# Side-chain changes in a minibinder against nodulation protein L

Target, nodulation protein L from Hypocreomycetidae (possibly a single domain): MNFGFTVLDTSLVVIGERVMLGPNVHIYSAGHDTSVLSRVKCIEFGHPVRIEDDCWIGGNVTILAGVTIGRGCTVGAGSVVSRSLPPFSVALGSPAKVIKRLPTLEEELADPRNIYHRFPDRS

Starting binder, 88 residues: SRVLVIARVHGLPIVMVIDDPDFRPEAMRVERDPDAPPGDPSALRVTLFYERAGEPREVTFDGRELTAASMERKMRAAGITSVTVSVQ

Co-folded model of the target and the binder:
């Protein structure tokens, strides 16, 4: 299986609907316990990286373990996402910082000038 | 709504497509019996921790059960009926 991105061993990645990923995205969801005892006992935990609905992830983005990218985020190409992003945000950089907020879906639906009202709903 | 759950366990890529709005995966634990011979698939245990409608649940697969059919059957027996699993 090939999703155009790379995950590491013992990983859990949860991806919502209508997510677009640019090329060469790296997701490090294997949040390894730093305990030597867990390594001696051969126990590994994978904590999820979550990419919620309606996100656009630019190419060459790195997403670190335990990160949730909230609904409707846009992440600039080449960014390193080391902390969770609130919904409807634009973020870029290494480490990525939120540089602006976007309208929520509710706000777009309420705006009568939004050009996307002319297109039919998908079922 | 639908979620795509992607896991990689000791080089084995697993994809689950789950259309259950109450389902939320939380963690995965991978254990290996250190006394088992190298390469014994039955020594591997994978536990998926999840919530269903806010209630914590878990399901465990041994290494022989890491197949599309077995994982789908166990997920459905746990009440997650809209599940499709692909294992390479």
């Amino acid at each position: 299986m090939n999703f155009g991105f790379t995950v590491l061993d013992t990983s859990l990645v949860v991806i919502g609907e209508r997510v677009m990923l640019g090329p060469n995205v790296h997701i490090y969801s294997a949040g390894h316990d730093t305990s030597v005892l867990s390594r001696v006992k051969c126990i590994e935990f994978g904590h999820p990286v979550r990419i919620e609905d309606d996100c656009w992830i630019g190419g060459n983005v790195t997403i670190l373990a335990g990160v949730t990218i909230g609904r409707g985020c846009t992440v600039g190409a080449g960014s390193v996402v080391s902390r969770s992003l609130p919904p409807f945000s634009v973020a870029l950089g290494s480490p990525a910082k939120v540089i602006k907020r976007l309208p929520t879906l509710e706000e777009e639906l309420a705006d009568p000038r939004n050009i996307y009202h002319r297109f039919p709903d998908r079922s | 709504s639908r979620v795509l759950v992607i896991a990689r366990v000791h080089g084995l890529p697993i994809v689950m497509v789950i259309d259950d709005p109450d389902f939320r995966p939380e963690a995965m634990r991978v254990e290996r019996d250190p006394d088992a011979p190298p390469g014994d698939p039955s020594a591997l245990r994978v536990t998926l921790f999840y919530e269903r409608a806010g209630e914590p649940r878990e399901v465990t697969f041994d290494g022989r059960e890491l197949t599309a059919a077995s994982m789908e059957r166990k997920m459905r027996a746990a009440g997650i009926t809209s599940v499709t699993v692909s294992v390479q």

In the starting model, binder strand 1 paired with the target strand spanning Thr10 to Ile15, while binder strand 3 ran along target Cys42 to Gly46 and also reached target Arg50. All structures and binding outcomes here were computed, not measured.

Each trial modified the best design so far, called the template. Residues belong to the binder unless assigned to the target.

## Trial 1: Val3→Phe + Met28→Gln

Val3 grazed target Val14 and Ile15; Met28 lay against target Thr10 and paired with target Gly46. The variant's predicted binding underperformed the template's. Phe3 took over Leu4's backbone bond to target Ile15, and Gln28 lost the packing against target Thr10. Either disturbance could have been responsible.

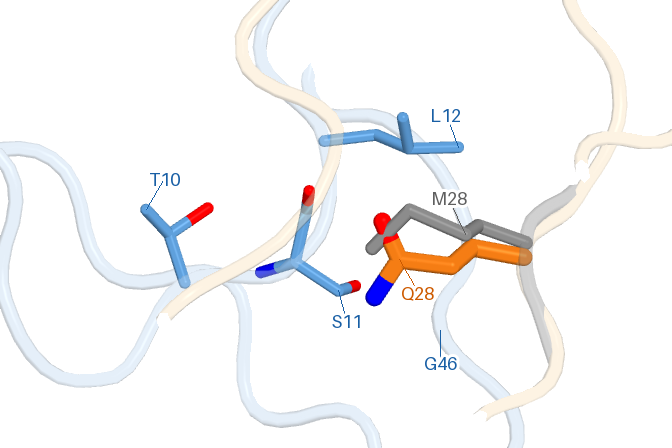
Met28→Gln near target Thr10, Leu12 and Gly46, with the old side chain gray, the new one orange and target residues blue. The close-ups each come from a single predicted structure, whose polar contacts are dashed; the text follows the consensus of the predictions, so the two can differ.

## Trial 2: Leu4→Pro + His10→Pro

Leu4 touched target Phe3 and paired with target Ile15; His10 made a backbone hydrogen bond to target Asp9. Modelled binding trailed that of the template. Both bonds disappeared, plausibly because proline lacks an amide hydrogen and constrains the backbone.

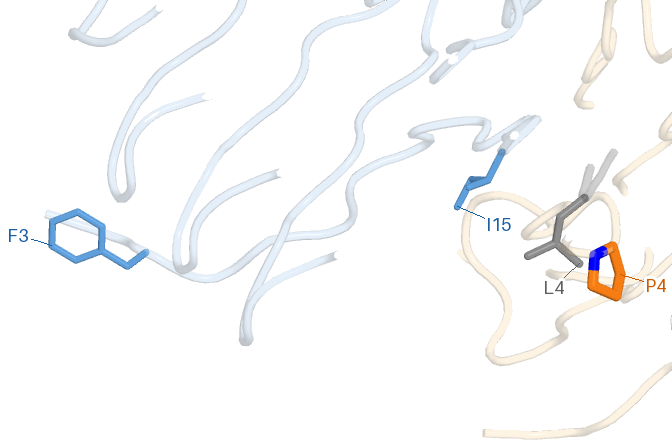
Leu4→Pro beside target Phe3 and Ile15.

## Trial 3: Arg2→Glu

Arg2 rested against target Glu17 and made a backbone hydrogen bond to it. With this change, binding was expected to weaken. Glu2 kept the bond but lost the packing, and the neighboring negative charges probably repelled each other.

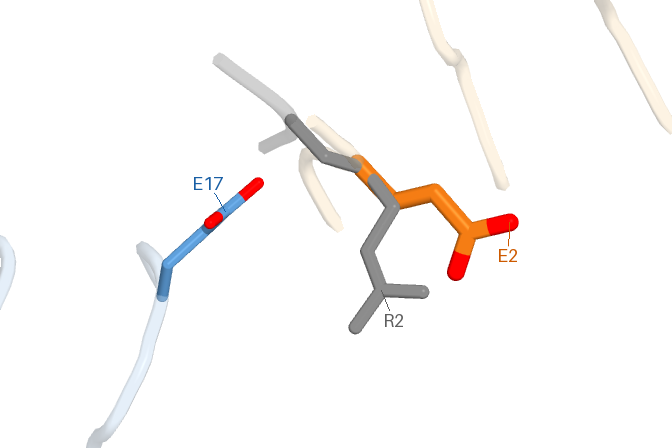
Arg2→Glu beside target Glu17.

## Trial 4: Arg2→Asn + Val30→Asp + Glu31→Lys + Ser86→Ala

Arg2 contacted target Glu17, Val30 target Thr10 and Glu44, and Glu31 target Ile43; Ser86 skimmed target Met1. Together the changes were a large predicted loss for binding. The binder could no longer be placed reliably. Aspartate, a poor strand former, may have been ill suited opposite target Glu44, but its effect was not isolated.

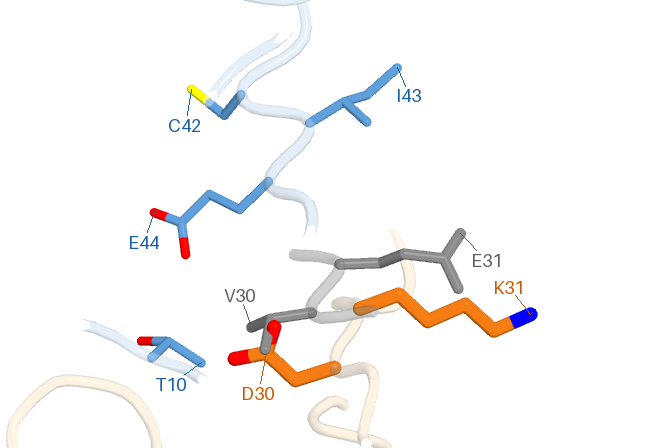
Val30→Asp + Glu31→Lys near target Thr10, Ile43 and Glu44.

## Trial 5: Ser1→Tyr + Val3→Trp

Ser1 lightly touched target Glu17, as Val3 did target Val14 and Ile15. Predicted binding paralleled that of the template, which was retained. Trp3 covered target Val14 to Gly16, and Arg2 traded its bond to target Glu17 for a salt bridge with target Asp53. Packing lost elsewhere may have offset these gains.

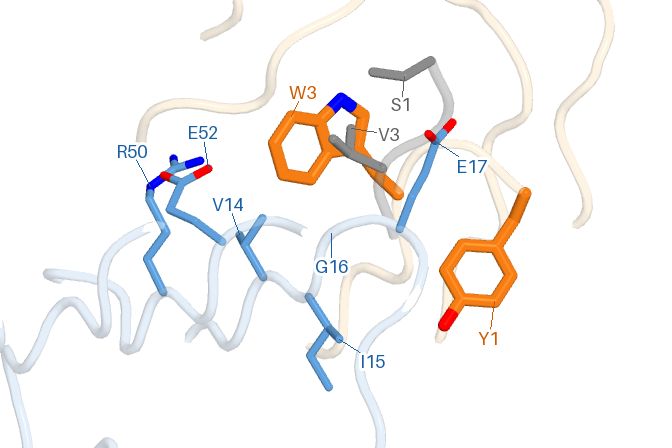
Ser1→Tyr + Val3→Trp along target Val14 to Glu17.

## Trial 6: Arg8→Gly + Gln88→Val

Arg8 leaned on target Asp9 and paired with target Thr10 and Ser11; Gln88 brushed target Met1. Computed binding fell far behind the template's, and no dependable arrangement of the complex emerged. Flexible glycine may have loosened the pairing strand, although Val88 could have contributed.

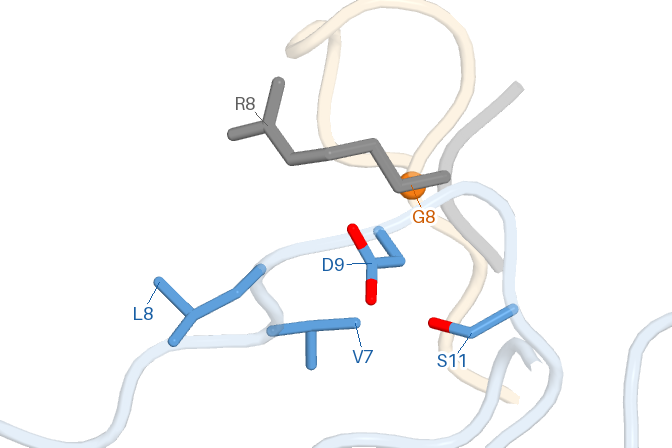
Arg8→Gly near target Val7, Leu8, Asp9 and Ser11.

## Trial 7: Ser86→Asn

Ser86 had only marginal contact with target Met1. Binding was expected to persist essentially unchanged, and the template stayed. Asn86 made no lasting target contact, consistent with a peripheral position.

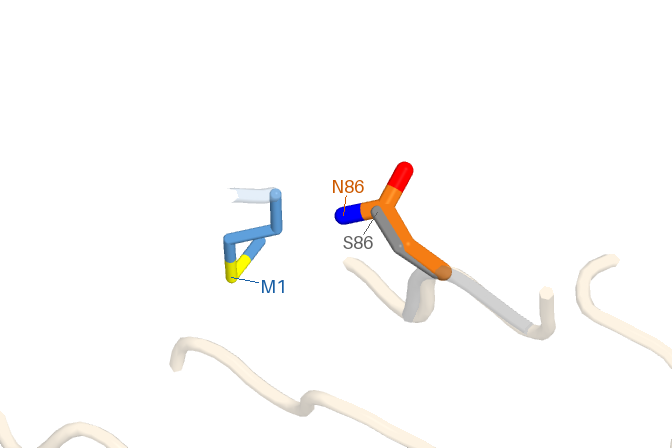
Ser86→Asn with target Met1.

## Trial 8: Val3→Gln + Arg8→His

Val3 sat loosely by target Val14 and Ile15, while Arg8 engaged target Asp9 to Ser11. The pair was a predicted gain for binding and entered the template. Gln3 settled against target Val14, and His8 bonded to target Ser11 through both backbone and side chain. Nearby, Val5 gained packing against target Val14, and His10 paired with target Asp9. A closer fit along the strand was the likely benefit, though neither change could be credited alone.

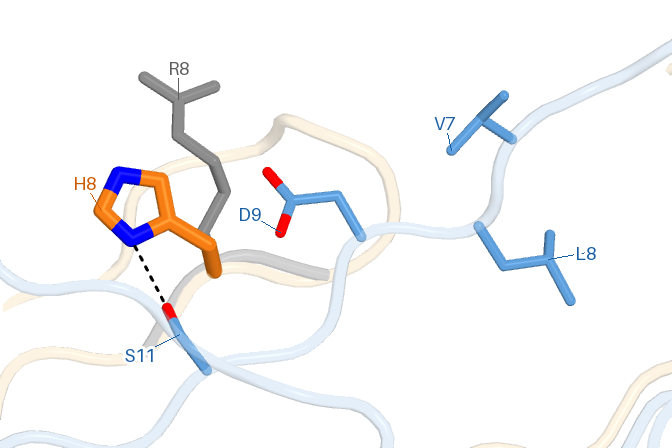
Arg8→His near target Asp9 and Ser11.

## Trial 9: Leu4→Thr

Leu4 both packed against and paired with target Ile15. The variant outperformed the template in predicted binding and replaced it. Thr4 kept only the backbone pairing, so the contacts did not explain the gain. Threonine's β-branched side chain favors extended strands, which may have helped.

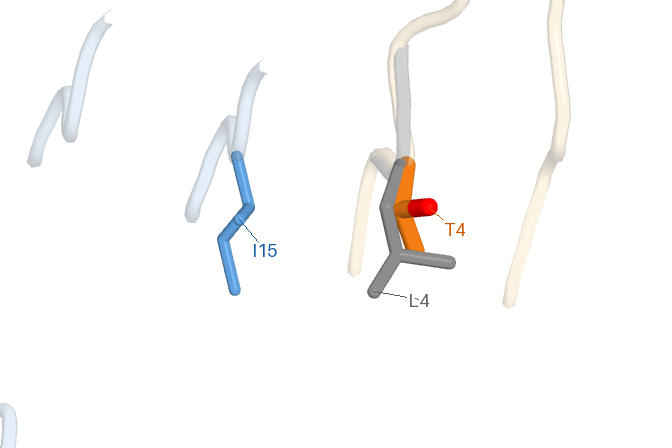
Leu4→Thr beside target Ile15.

## Trial 10: Ala7→Asn

Ala7 just reached target Ser11 and Leu12. Modelled binding trailed that of the template. Asn7 made similarly faint contact, but His8 lost its side-chain bond to target Ser11, and Glu31 its packing against target Ile43. Asparagine's low strand propensity was a possible cause.

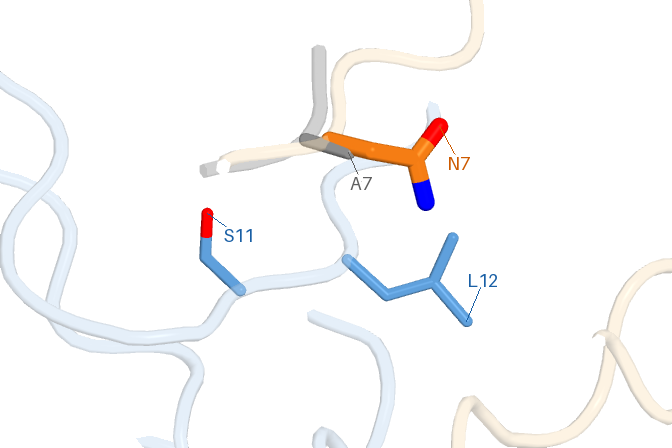
Ala7→Asn near target Ser11 and Leu12.

## Trial 11: Ala7→Met + Pro13→Leu + Met28→Val + Pro41→Arg

Ala7 grazed target Ser11 and Leu12, Met28 paired with target Gly46, and neither proline consistently met the target. With these changes, binding was expected to strengthen, and all four were carried forward. Val28 added packing against target Gly46, as His10 did against target Glu44. Met7 remained marginal, while Leu13 and Arg41 stayed off the interface. Strand-favoring valine was a plausible but unproven contributor.

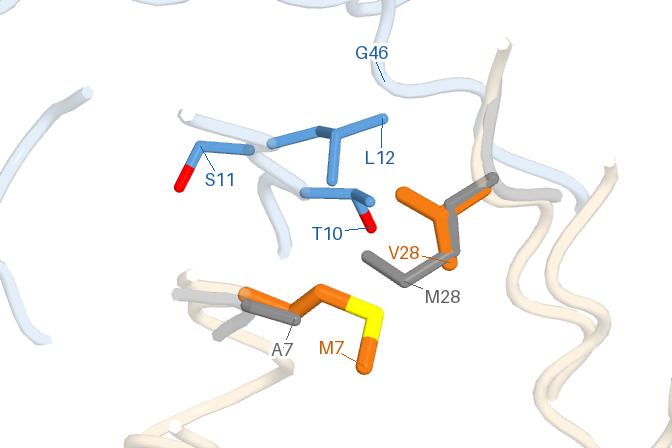
Ala7→Met + Met28→Val near target Thr10 to Leu12 and Gly46.

## Trial 12: Val5→Ile + Ile6→Val + Glu26→Arg + Val28→Pro

Val5 brushed target Leu12 and Val13, Ile6 and Val28 paired with target Val13 and Gly46 respectively, and Glu26 formed a salt bridge with target Arg50. The combination was a large loss for predicted binding. Despite new packing by Ile5 and Pro28, the salt bridge vanished, as did Arg32's pairing with target Cys42. Charge reversal probably hurt, and proline may have strained strand 3 even while remaining bonded to target Gly46.

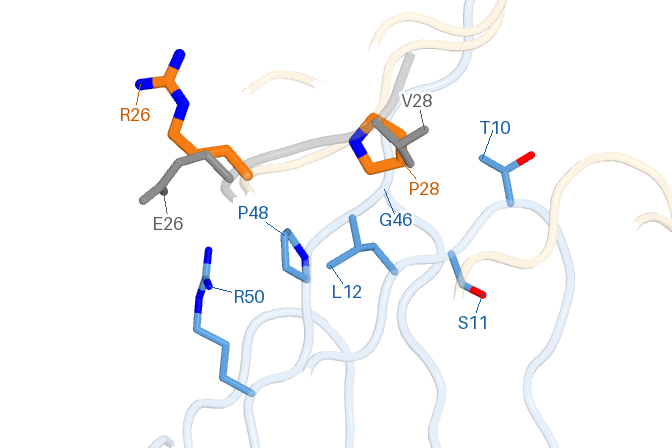
Glu26→Arg + Val28→Pro near target Leu12, Gly46, Pro48 and Arg50.

## Trial 13: Ile6→Leu + Met7→Lys + Glu26→Arg + Phe49→Met

Ile6 paired with target Val13, and Glu26 bridged to target Arg50. Met7 skimmed target Ser11 and Leu12, and Phe49 target Phe45. The variant's computed binding greatly underperformed the template's. Leu6 and Lys7 gained contacts, but the binder shifted, separating His8 from its pairing with target Ser11 and His10 from target Glu44. Arg26 sat near the similarly positive target Arg50. Its presence in the previous trial too suggested that it was harmful, although it was not tested alone.

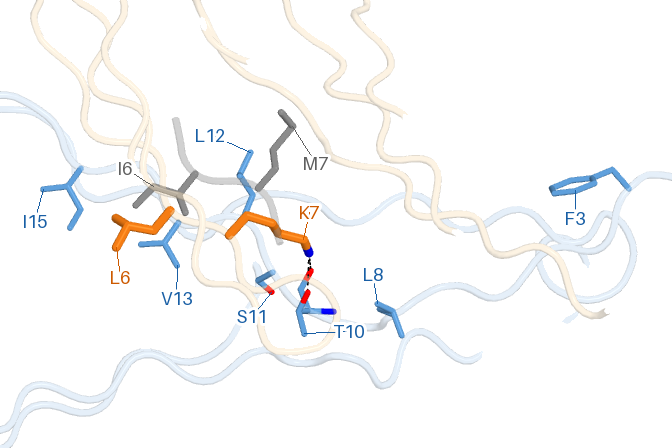
Ile6→Leu + Met7→Lys along target Thr10 to Val13 and Ile15.

## Trial 14: Ser1→Arg + Arg2→Lys + His8→Ser + Pro25→Val

Ser1 and Arg2 adjoined target Glu17, His8 paired with target Ser11, and Pro25 contacted target Val14 and Arg50. Predicted binding resembled that of the template, which was kept. Arg1 formed a salt bridge with target Asp53, Lys2 bonded to target Glu17, and Val25 packed against target Leu12. Backbone bonds at positions 8 and 25 survived, perhaps explaining the tolerance.

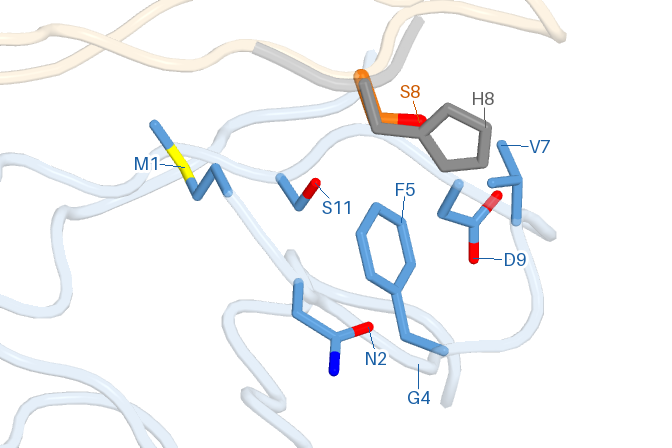
His8→Ser near target Val7, Asp9 and Ser11.

## Trial 15: Thr4→Leu + Met7→Ile + His8→Arg + Pro25→Ala

Thr4 and His8 paired with target Ile15 and Ser11 respectively, Met7 grazed target Ser11 and Leu12, and Pro25 met target Val14 and Arg50. Binding was expected to remain about level, leaving the template in place. Leu4 reached target Phe3, Arg8 formed a salt bridge with target Asp9, and Ala25 touched target Leu12, with strand pairing intact. The accompanying changes may have masked threonine's earlier advantage over leucine.

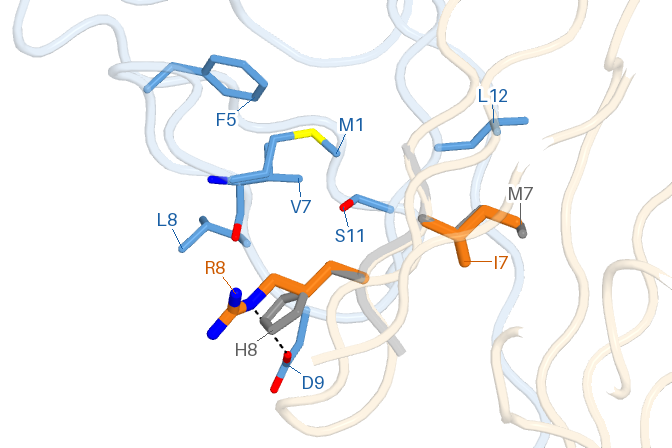
Met7→Ile + His8→Arg near target Val7 to Asp9, Ser11 and Leu12.

## Trial 16: His10→Asn + Val28→Ile

His10 hydrogen-bonded to and lay against target Glu44, while Val28 paired with and touched target Gly46. The changes were roughly neutral for predicted binding and were not adopted. Asn10 lost stable contact, whereas Ile28 extended to target Thr10 and Leu12, so opposing effects may have cancelled.

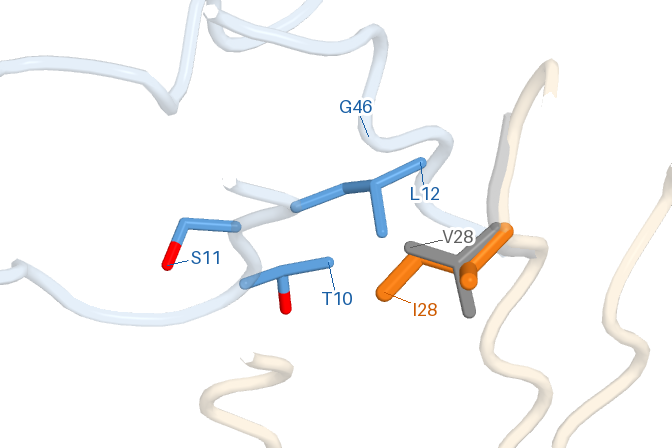
Val28→Ile near target Thr10, Leu12 and Gly46.

## The resulting design and the target's preferences

The best design came from trial 11, with predicted binding far above the start and a confidently modelled interface. It carried Val3→Gln + Leu4→Thr + Ala7→Met + Arg8→His + Pro13→Leu + Met28→Val + Pro41→Arg.

Final sequence: SRQTVIMHVHGLLIVMVIDDPDFRPEAVRVERDPDAPPGDRSALRVTLFYERAGEPREVTFDGRELTAASMERKMRAAGITSVTVSVQ

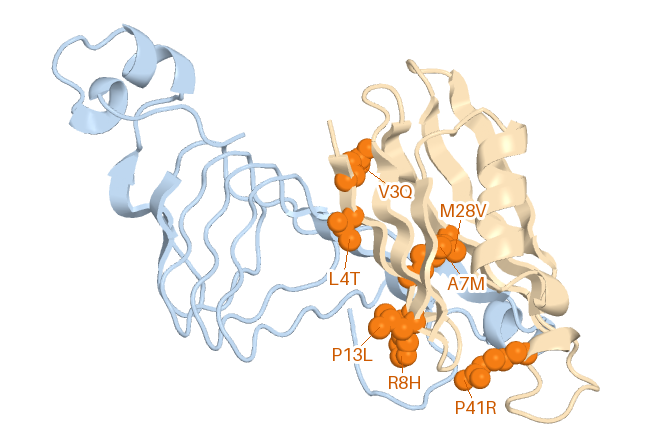
The final complex, with the target pale blue, the binder pale orange and side chains that differ from the start as orange spheres.

The predictions favored intact backbone pairing along two strands: binder positions 4, 6 and 8 with target Ile15, Val13 and Ser11, and positions 28, 30 and 32 with target Gly46, Glu44 and Cys42. β-Branched side chains suited much of this interface, with threonine at 4, valine or isoleucine at 28, and the original Ile6 and Val30. Position 8 accommodated histidine, serine or arginine in the combinations tried. The models also favored complementary charges, with arginine or lysine at 2 near target Glu17 and glutamate at 26 facing target Arg50.

The predictions disfavored Glu2 and Asn7 individually. Proline at 4, 10 or 28, Gly8, Arg26 and Asp30 appeared only in combinations with weaker predicted binding, making them suspects to avoid. Extra side-chain packing brought no predicted benefit when strand pairing was lost.